# Fitting a helical minibinder to an HxlR family regulator

A lone tyrosine sits on a strand of the target site, amid a surface of helices, strands and a short loop. The target is an HxlR family transcriptional regulator from Actinomycetes, and its partner is a 93-residue minibinder. Every structure and outcome here comes from computation rather than measurement.

Target sequence: MARPGMADNACGIARGLDLLGERWTGLVLRDVLRGVERFTDLQRELGAPPDVLSDRLSKLVAAGVLVQVLYQEQGQRPRPKYVATASGHRLGVVLAALNDWADEFRPLPSGDPSSSRFVDQPTGQLVHVALVANDGRIVDDAQVELEVAG

Starting binder: MSETFDELLERFQRLSERLEELERKFNRGEPVDEDEIESLFDAIAELFREVDKESSKDPDLSFQLYNLMSQLAVLDYLLEELEKEVEERRRRQ

Here is the predicted structure of the unmutated complex.
């Protein structure tokens, strides 16, 4: 049965969650973004049931977040691999925001930071997510209000 | 064509049945034919190539074909795991 119309919802948050709101999807995306490209390797990293992993990958490909490439290394059988598109890489910002939030409000008992780190590749510096106004100013997120248009 | 997808799906189902039979033999302690394992890998590889070719042709079927490609990846993974177990049993001789 078709899901209720979240994909056509006027709210972008609802449309995003229609794609990303299922179990495993964010973690699949995380691992593809860090270079885990092959089904076998993703399954090993995540431990998700293979049929669930298969479903999540096909949905991400259908949504244009990943591309599926049939790949054959010398002396090996052909297998699909999954690579993030430009839109898939833009979802990295969503994962970074989630990671930042979790480190602050869902910390490990050890106090250790998340094992996932986002870095600016040219400089090697850690990066974090900020909201930026139209004039380029970094906004204090405590002063941001969510408004509903129309 | 929807007939093309149905044919690819039927081939996938036959490959899945072949894997299940090999798994049953292994679980019963019966010898598993390594030539059949190799033949099944070859058939999976052939179907990968055909599904990939068809997925580039028809945007209306692309989700179904992407899903089938990913289901094939499950078969490939499971057959690889079976191959490792068969080899391990032989070494323990």
């Amino acid at each position: 049965m078709a899901r209720p119309g979240m994909a056509d919802n006027a709210c972008g948050i609802a449309r995003g969650l229609d794609l990303l709101g299922e179990r495993w999807t964010g973690l699949v995306l995380r691992d593809v973004l860090r270079g885990v490209e092959r089904f076998t390797d993703l399954q090993r990293e995540l431990g998700a049931p293979p049929d669930v992993l298969s479903d999540r990958l096909s949905k991400l490909v259908a949504a244009g977040v990943l591309v599926q490439v049939l790949y054959q290394e010398q002396g090996q059988r052909p297998r699909p691999k999954y690579v993030a598109t430009a839109s898939g890489h833009r979802l990295g910002v969503v994962l970074a925001a989630l990671n930042d939030w979790a480190d602050e409000f869902r910390p490990l008992p050890s106090g250790d930071p998340s094992s996932s780190r986002f870095v600016d590749q040219p400089t090697g510096q850690l990066v974090h997510v900020a909201l930026v106004a139209n004039d380029g100013r970094i906004v204090d997120d405590a002063q941001v209000e969510l408004e509903v248009a129309g | 064509m929807s007939e093309t997808f149905d044919e690819l799906l039927e081939r996938f189902q036959r490959l899945s049945e072949r894997l299940e039979e090999l798994e049953r033999k292994f679980n019963r302690g019966e010898p598993v034919d390594e030539d059949e394992i190799e033949s099944l890998f070859d058939a999976i590889a052939e179907l990968f190539r055909e599904v990939d070719k068809e997925s580039s042709k028809d945007p209306d079927l692309s989700f179904q074909l992407y899903n089938l490609m990913s289901q094939l990846a499950v078969l490939d993974y499971l057959l690889e795991e079976l191959e490792k177990e068969v080899e391990e049993r032989r070494r323990r001789q």

Each mutant is built from, and compared with, the best design so far, called the working design. Substitutions always belong to the binder.

## The target's arginine loop and neighbouring strands

Problem: What do F48V and D76E do to affinity for the target?

Solution: They lower predicted affinity. In the starting binder, F48 on helix 2 rests against target L70 and P80, while D76 on helix 3 forms a salt bridge with target R79. Valine is smaller and glutamate longer than the originals, so either could spoil the fit, but the mutant cannot be placed reliably.

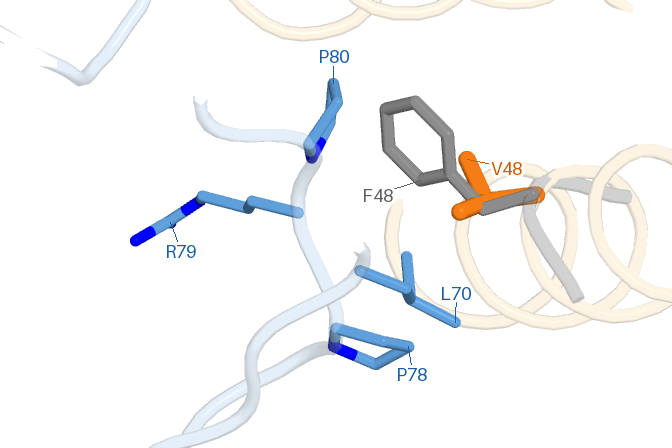
F48V near target L70 and P80, with the old side chain gray, the new one orange and target residues blue. Each close-up shows one of several predicted models, with close polar atoms joined by dashes; the text goes by what most predictions agree on, which may be fewer bonds.

Problem: If E38L, R49Y and D76G were made, would binding suffer?

Solution: Yes, predicted binding suffers badly. The binder gives up the acids that pair with target R77 and R79, and swaps the arginine beside target L70 for a ring. Lost charge pairing and a helix-loosening glycine are plausible causes, though no dependable complex emerges.

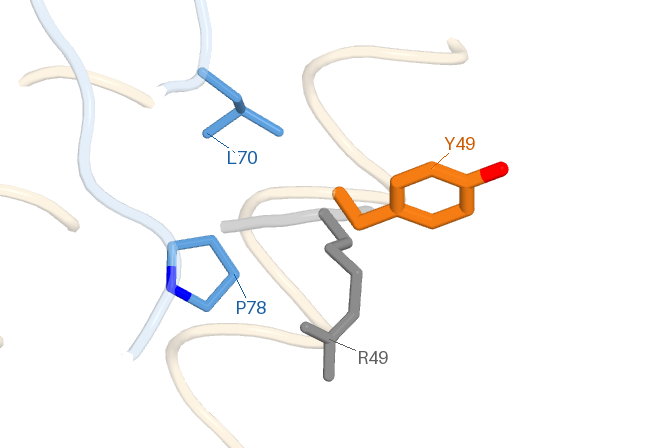
R49Y beside target L70 and P78.

Problem: Could E38H, F48L and D76P strengthen binding?

Solution: No, they are predicted to reduce it sharply. The same acids disappear, and the side chain facing target L70 and P80 shrinks. Proline lacks a backbone amide hydrogen and may distort helix 3, but the mutant's position on the target is uncertain.

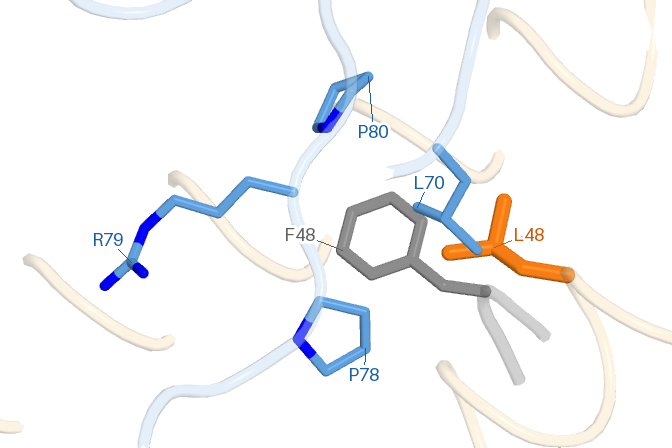
F48L beside target L70, P78 and P80.

Problem: What is the verdict on R49K, M69F and D76P?

Solution: Strongly detrimental in the prediction, with no trustworthy placement. The original residues touch target L70, Q68 and R79, respectively. Lysine keeps the charge and phenylalanine stays hydrophobic, so suspicion falls on proline, which removes the acid and suits helices poorly. Its effect is not isolated.

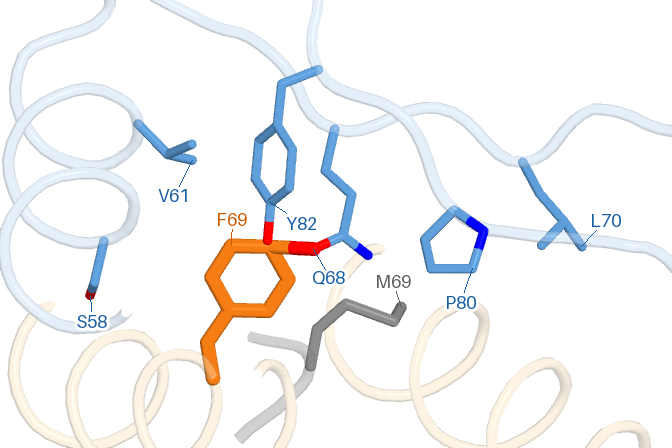
M69F among target Q68, L70, P80 and Y82.

Problem: Suppose F48L and D52Q were introduced. What would happen to binding?

Solution: It is predicted to improve, and both substitutions enter the working design. Binder L48 keeps the contact with target P80 and trades target L70 for Q68. Where binder D52 leans on target L70, glutamine hydrogen-bonds to the backbone and side chain of target Q68. An amide can donate hydrogen bonds that a carboxylate cannot, which may contribute.

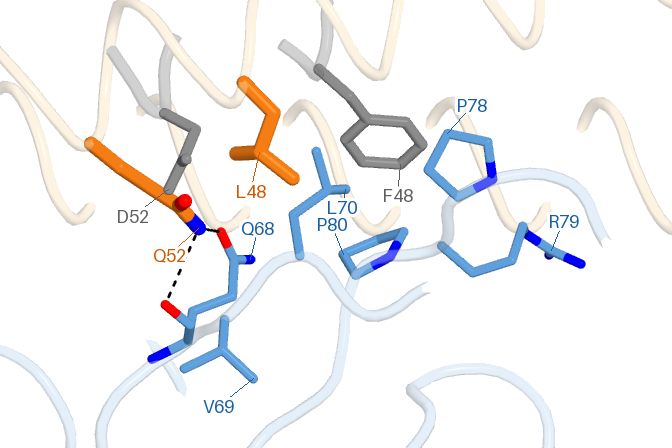
F48L and D52Q facing target Q68, L70 and P80.

## Along the binder's third helix

Problem: Does binding rise after R49N and Y66F?

Solution: No, predicted binding stays flat, and neither substitution is kept. Binder F66 covers target V61 and A62 as tyrosine does, suggesting that the hydroxyl adds little on this nonpolar patch. The shorter N49 only grazes target L70, while binder N67 gains a hydrogen bond to target S58.

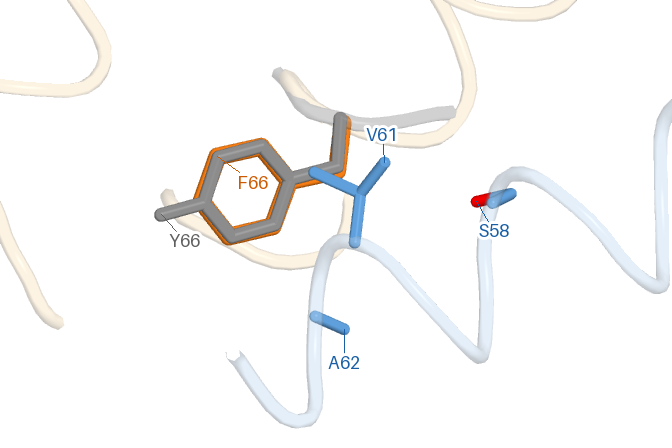
Y66F against target S58, V61 and A62.

Problem: What does M69F alone do to affinity?

Solution: It raises predicted affinity and joins the working design. Methionine contacts only target Q68, whereas phenylalanine also reaches target P80 and Y82, though a backbone hydrogen bond is lost. The broad ring probably fills the space over these strands better. This also argues against blaming M69F for its earlier result alongside D76P.

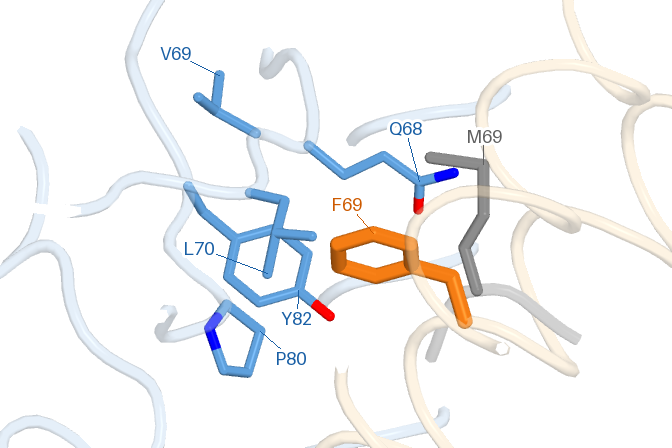
M69F beside target Q68, P80 and Y82.

Problem: If V74A, L78K and E80D were made, would binding suffer?

Solution: No, modelled binding improves, and all three are carried forward. Binder A74 retains target P50 but lets go of target F39. Binder L78 has no consistent partner, whereas K78 lies against target P50 and forms a salt bridge with target D51, a plausible source of gain. Shortening binder E80 moves its salt bridge from target R79 to R77 and drops a hydrogen bond to target T40.

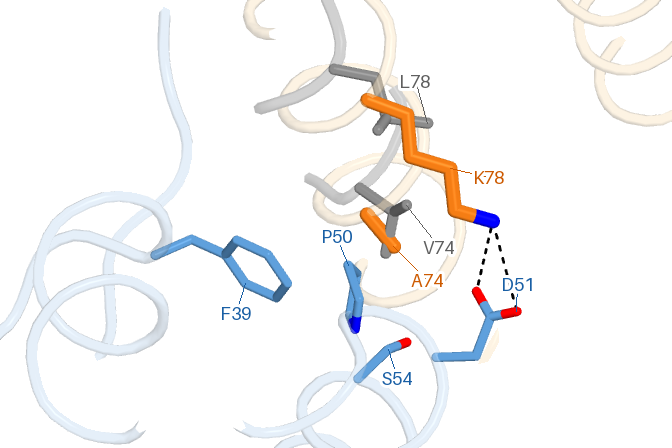
V74A and L78K near target F39, P50 and D51.

Problem: Could A45G, A74G and Y77P boost binding?

Solution: No, predicted binding drops steeply. Binder Y77 spreads across target F39, T40, Q43 and P50, of which proline keeps only T40. The glycines lose the alanines' contacts with target P78 and P50. Both lost packing and less stable helices probably contribute.

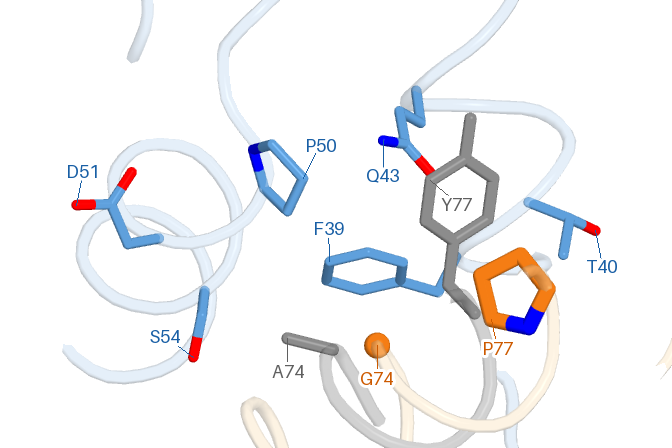
Y77P and A74G opposite target F39, T40, Q43 and P50.

Problem: What is the verdict on F41H, S70A and A73M?

Solution: Highly detrimental to computed binding, leaving the bound arrangement unresolved. Alanine cannot make binder S70's side-chain hydrogen bond to target Y82. Methionine may crowd the spot where binder A73 meets target F39 and P80, and histidine changes the ring lying against target R77. These effects cannot be separated.

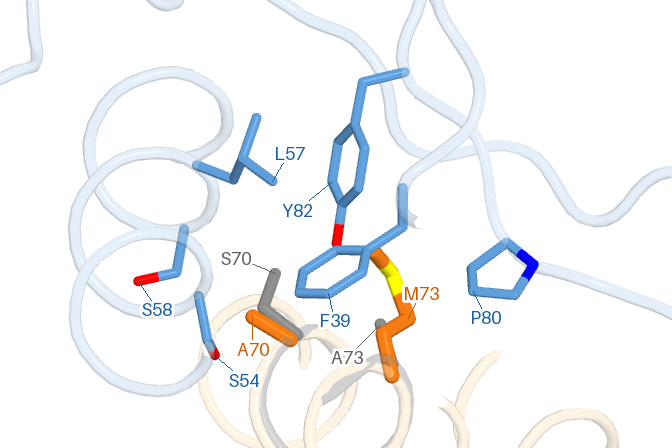
S70A and A73M near target F39, S54, P80 and Y82, with the mutant laid onto the earlier design's pose.

Problem: Suppose A45D, N67Q and F69I were introduced. What would happen to binding?

Solution: It is expected to weaken greatly. Binder I69 keeps target Q68, L70 and P80 but misses Y82, and binder Q52 and S55 lose their hydrogen bonds to target Q68. Binder position 45, now charged, shifts from target P78 to R77. The closer contact of binder Q67 with target S58 apparently cannot compensate.

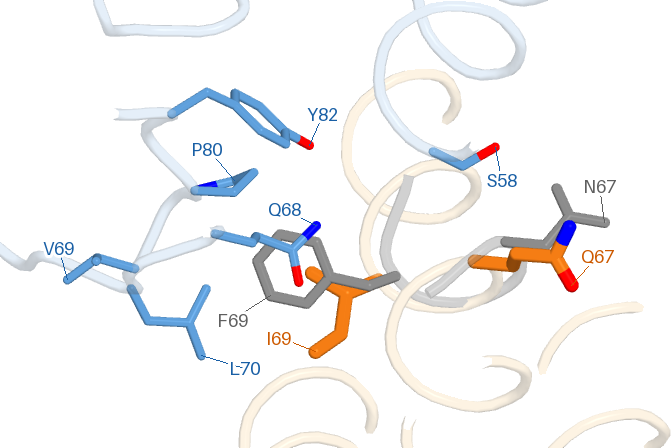
F69I and N67Q near target S58, Q68 and Y82.

Problem: Does binding rise after F69L and A74L?

Solution: No, it falls in the prediction. Binder L69 makes a backbone hydrogen bond to target Q68 but loses the ring's packing across the strands. Binder L74 adds target F39, D51 and S54 to alanine's contact with target P50. The extra bulk may crowd the site or simply fail to repay the loss of the ring.

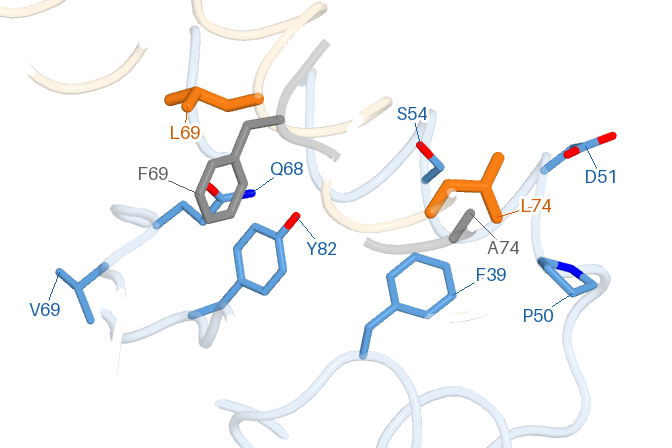
A74L and F69L with target F39, P50, Q68 and Y82.

## The target's strands and flanking helices

Problem: What do R49V and N67I do to affinity?

Solution: They raise computed affinity, and the working design takes both. Binder V49 keeps arginine's contact with target L70 but not P78, while I67, like asparagine, only brushes target S54 and S58. The contacts do not explain the gain, though removing a positive charge near the target's arginines might help.

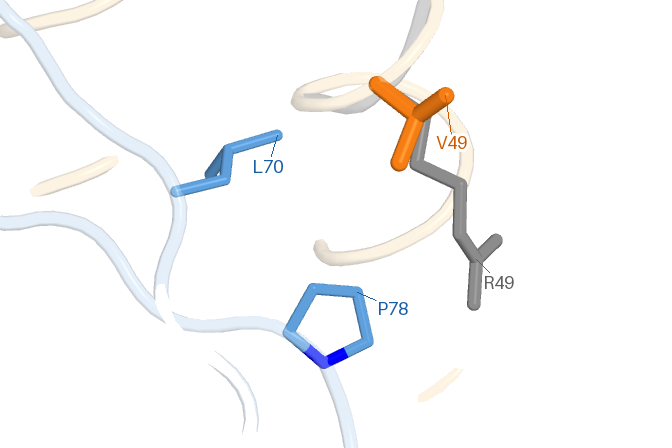
R49V next to target L70 and P78.

Problem: If Y66I, S70N and Y77F were made, would binding suffer?

Solution: No, it is predicted to improve, and all three are kept. Binder N70 preserves serine's hydrogen bonds to target S54 and Y82 and adds others to target S58 and Q68, so the longer amide seems to suit this polar cluster. Binder I66 retains target V61, A62 and Q68 and picks up S58. Binder F77 covers the same patch as tyrosine.

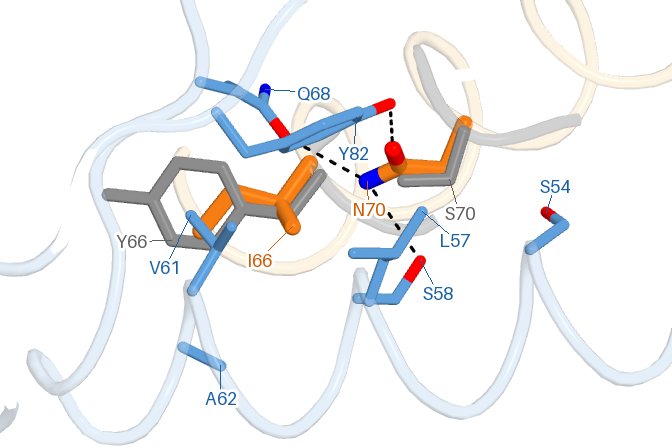
S70N and Y66I among target S54, S58, V61, Q68 and Y82.

Problem: Could I66D and F77N tighten binding?

Solution: No, modelled binding is much weaker. Binder D66 leaves target V61 and A62, and N77 loses the ring's contacts with target F39, Q43 and P50. New hydrogen bonds to target Q68 and R38 appear to be poor compensation for uncovering these largely nonpolar patches.

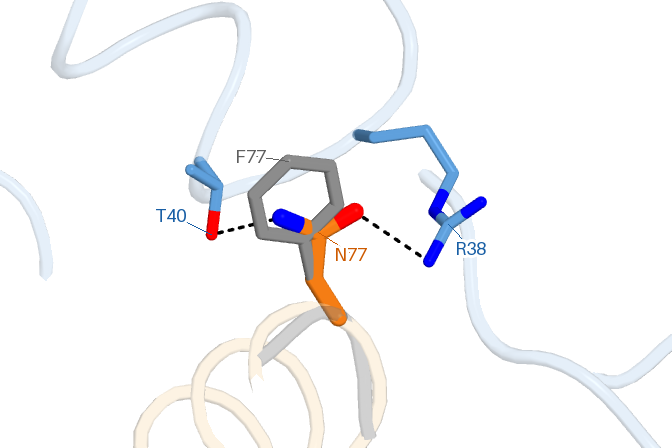
F77N near target R38 and T40, with the old binder laid onto the new pose.

Problem: What is the verdict on L65M, I66D and D76E?

Solution: Detrimental, as predicted binding declines. Binder D66 hydrogen-bonds to target Q68 but loses target S58 and A62, and placing a charge against target V61 is probably costly. Binder E76 pairs with target R79 alone, where aspartate also engages target R77. Binder position 65 has little contact either way.

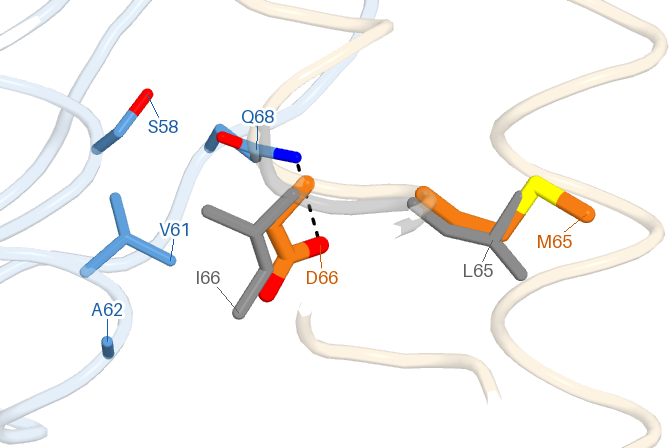
I66D and L65M by target V61, A62 and Q68.

Problem: Suppose Q52F and D76Q were introduced. What would happen to binding?

Solution: Little change is predicted, so the working design stands. Binder F52 adds target V69 to the existing L70 contact. Binder Q76 replaces salt bridges with hydrogen bonds to target R79 and the P78 backbone. Meanwhile binder D42 and D80 pair with target R77 and R79, perhaps making up for the missing charge.

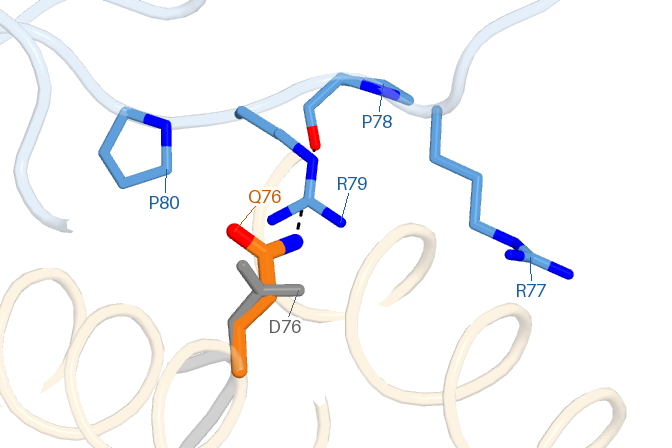
D76Q beside target R77, P78 and R79.

Problem: Does binding rise after A45S and A73L?

Solution: No, predicted binding falls a long way. Binder S45 still touches target P78, and L73 adds target Y82 to alanine's F39 and P80 contacts. However, binder F69 and N70 stop packing against target Y82, and binder L48 leaves target L70. Leucine may act as a wedge that displaces its neighbours.

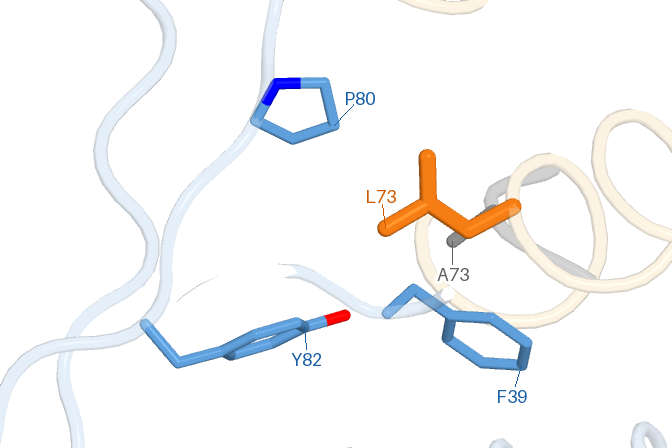
A73L against target F39, P80 and Y82.

## The whole interface

The best design is the one reached with Y66I, S70N and Y77F, which also carries F48L, R49V, D52Q, N67I, M69F, V74A, L78K and E80D. Its predicted binding is far better than the starting binder's, and its interface is modelled with confidence.

Final binder: MSETFDELLERFQRLSERLEELERKFNRGEPVDEDEIESLFDAIAELLVEVQKESSKDPDLSFQLIILFNQLAALDFKLDELEKEVEERRRRQ

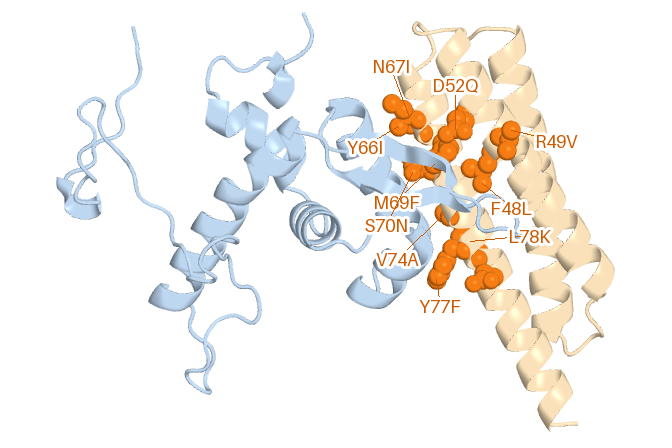
The final complex, with the target pale blue, the binder pale orange and side chains that differ from the start as orange spheres.

The predictions favor an interface carried mainly by binder helix 3. Phenylalanine at 69, spanning target Q68, L70, P80 and Y82, has the clearest support because it is tested alone. Other preferences are inferred from combined substitutions: a hydrophobic residue at 66 for target V61 and A62, asparagine at 70 for target S58, Q68 and Y82, and an aromatic ring at 77 over target F39 and P50. Alanines at binder 73 and 74 appear to let the helix sit close.

Around this core, the predictions favor lysine at binder 78 facing target D51, and aspartate at 76 facing target R77 and R79, although glutamine is tolerated in a mutant where other acids meet those arginines. On binder helix 2, L48, V49 and Q52 gather around target L70, with A45 against target P78.

They disfavor mutants that put proline or glycine in the contacting helices, bulk at binder 73, aspartate at 66, or a residue without an aromatic ring at 69 or 77.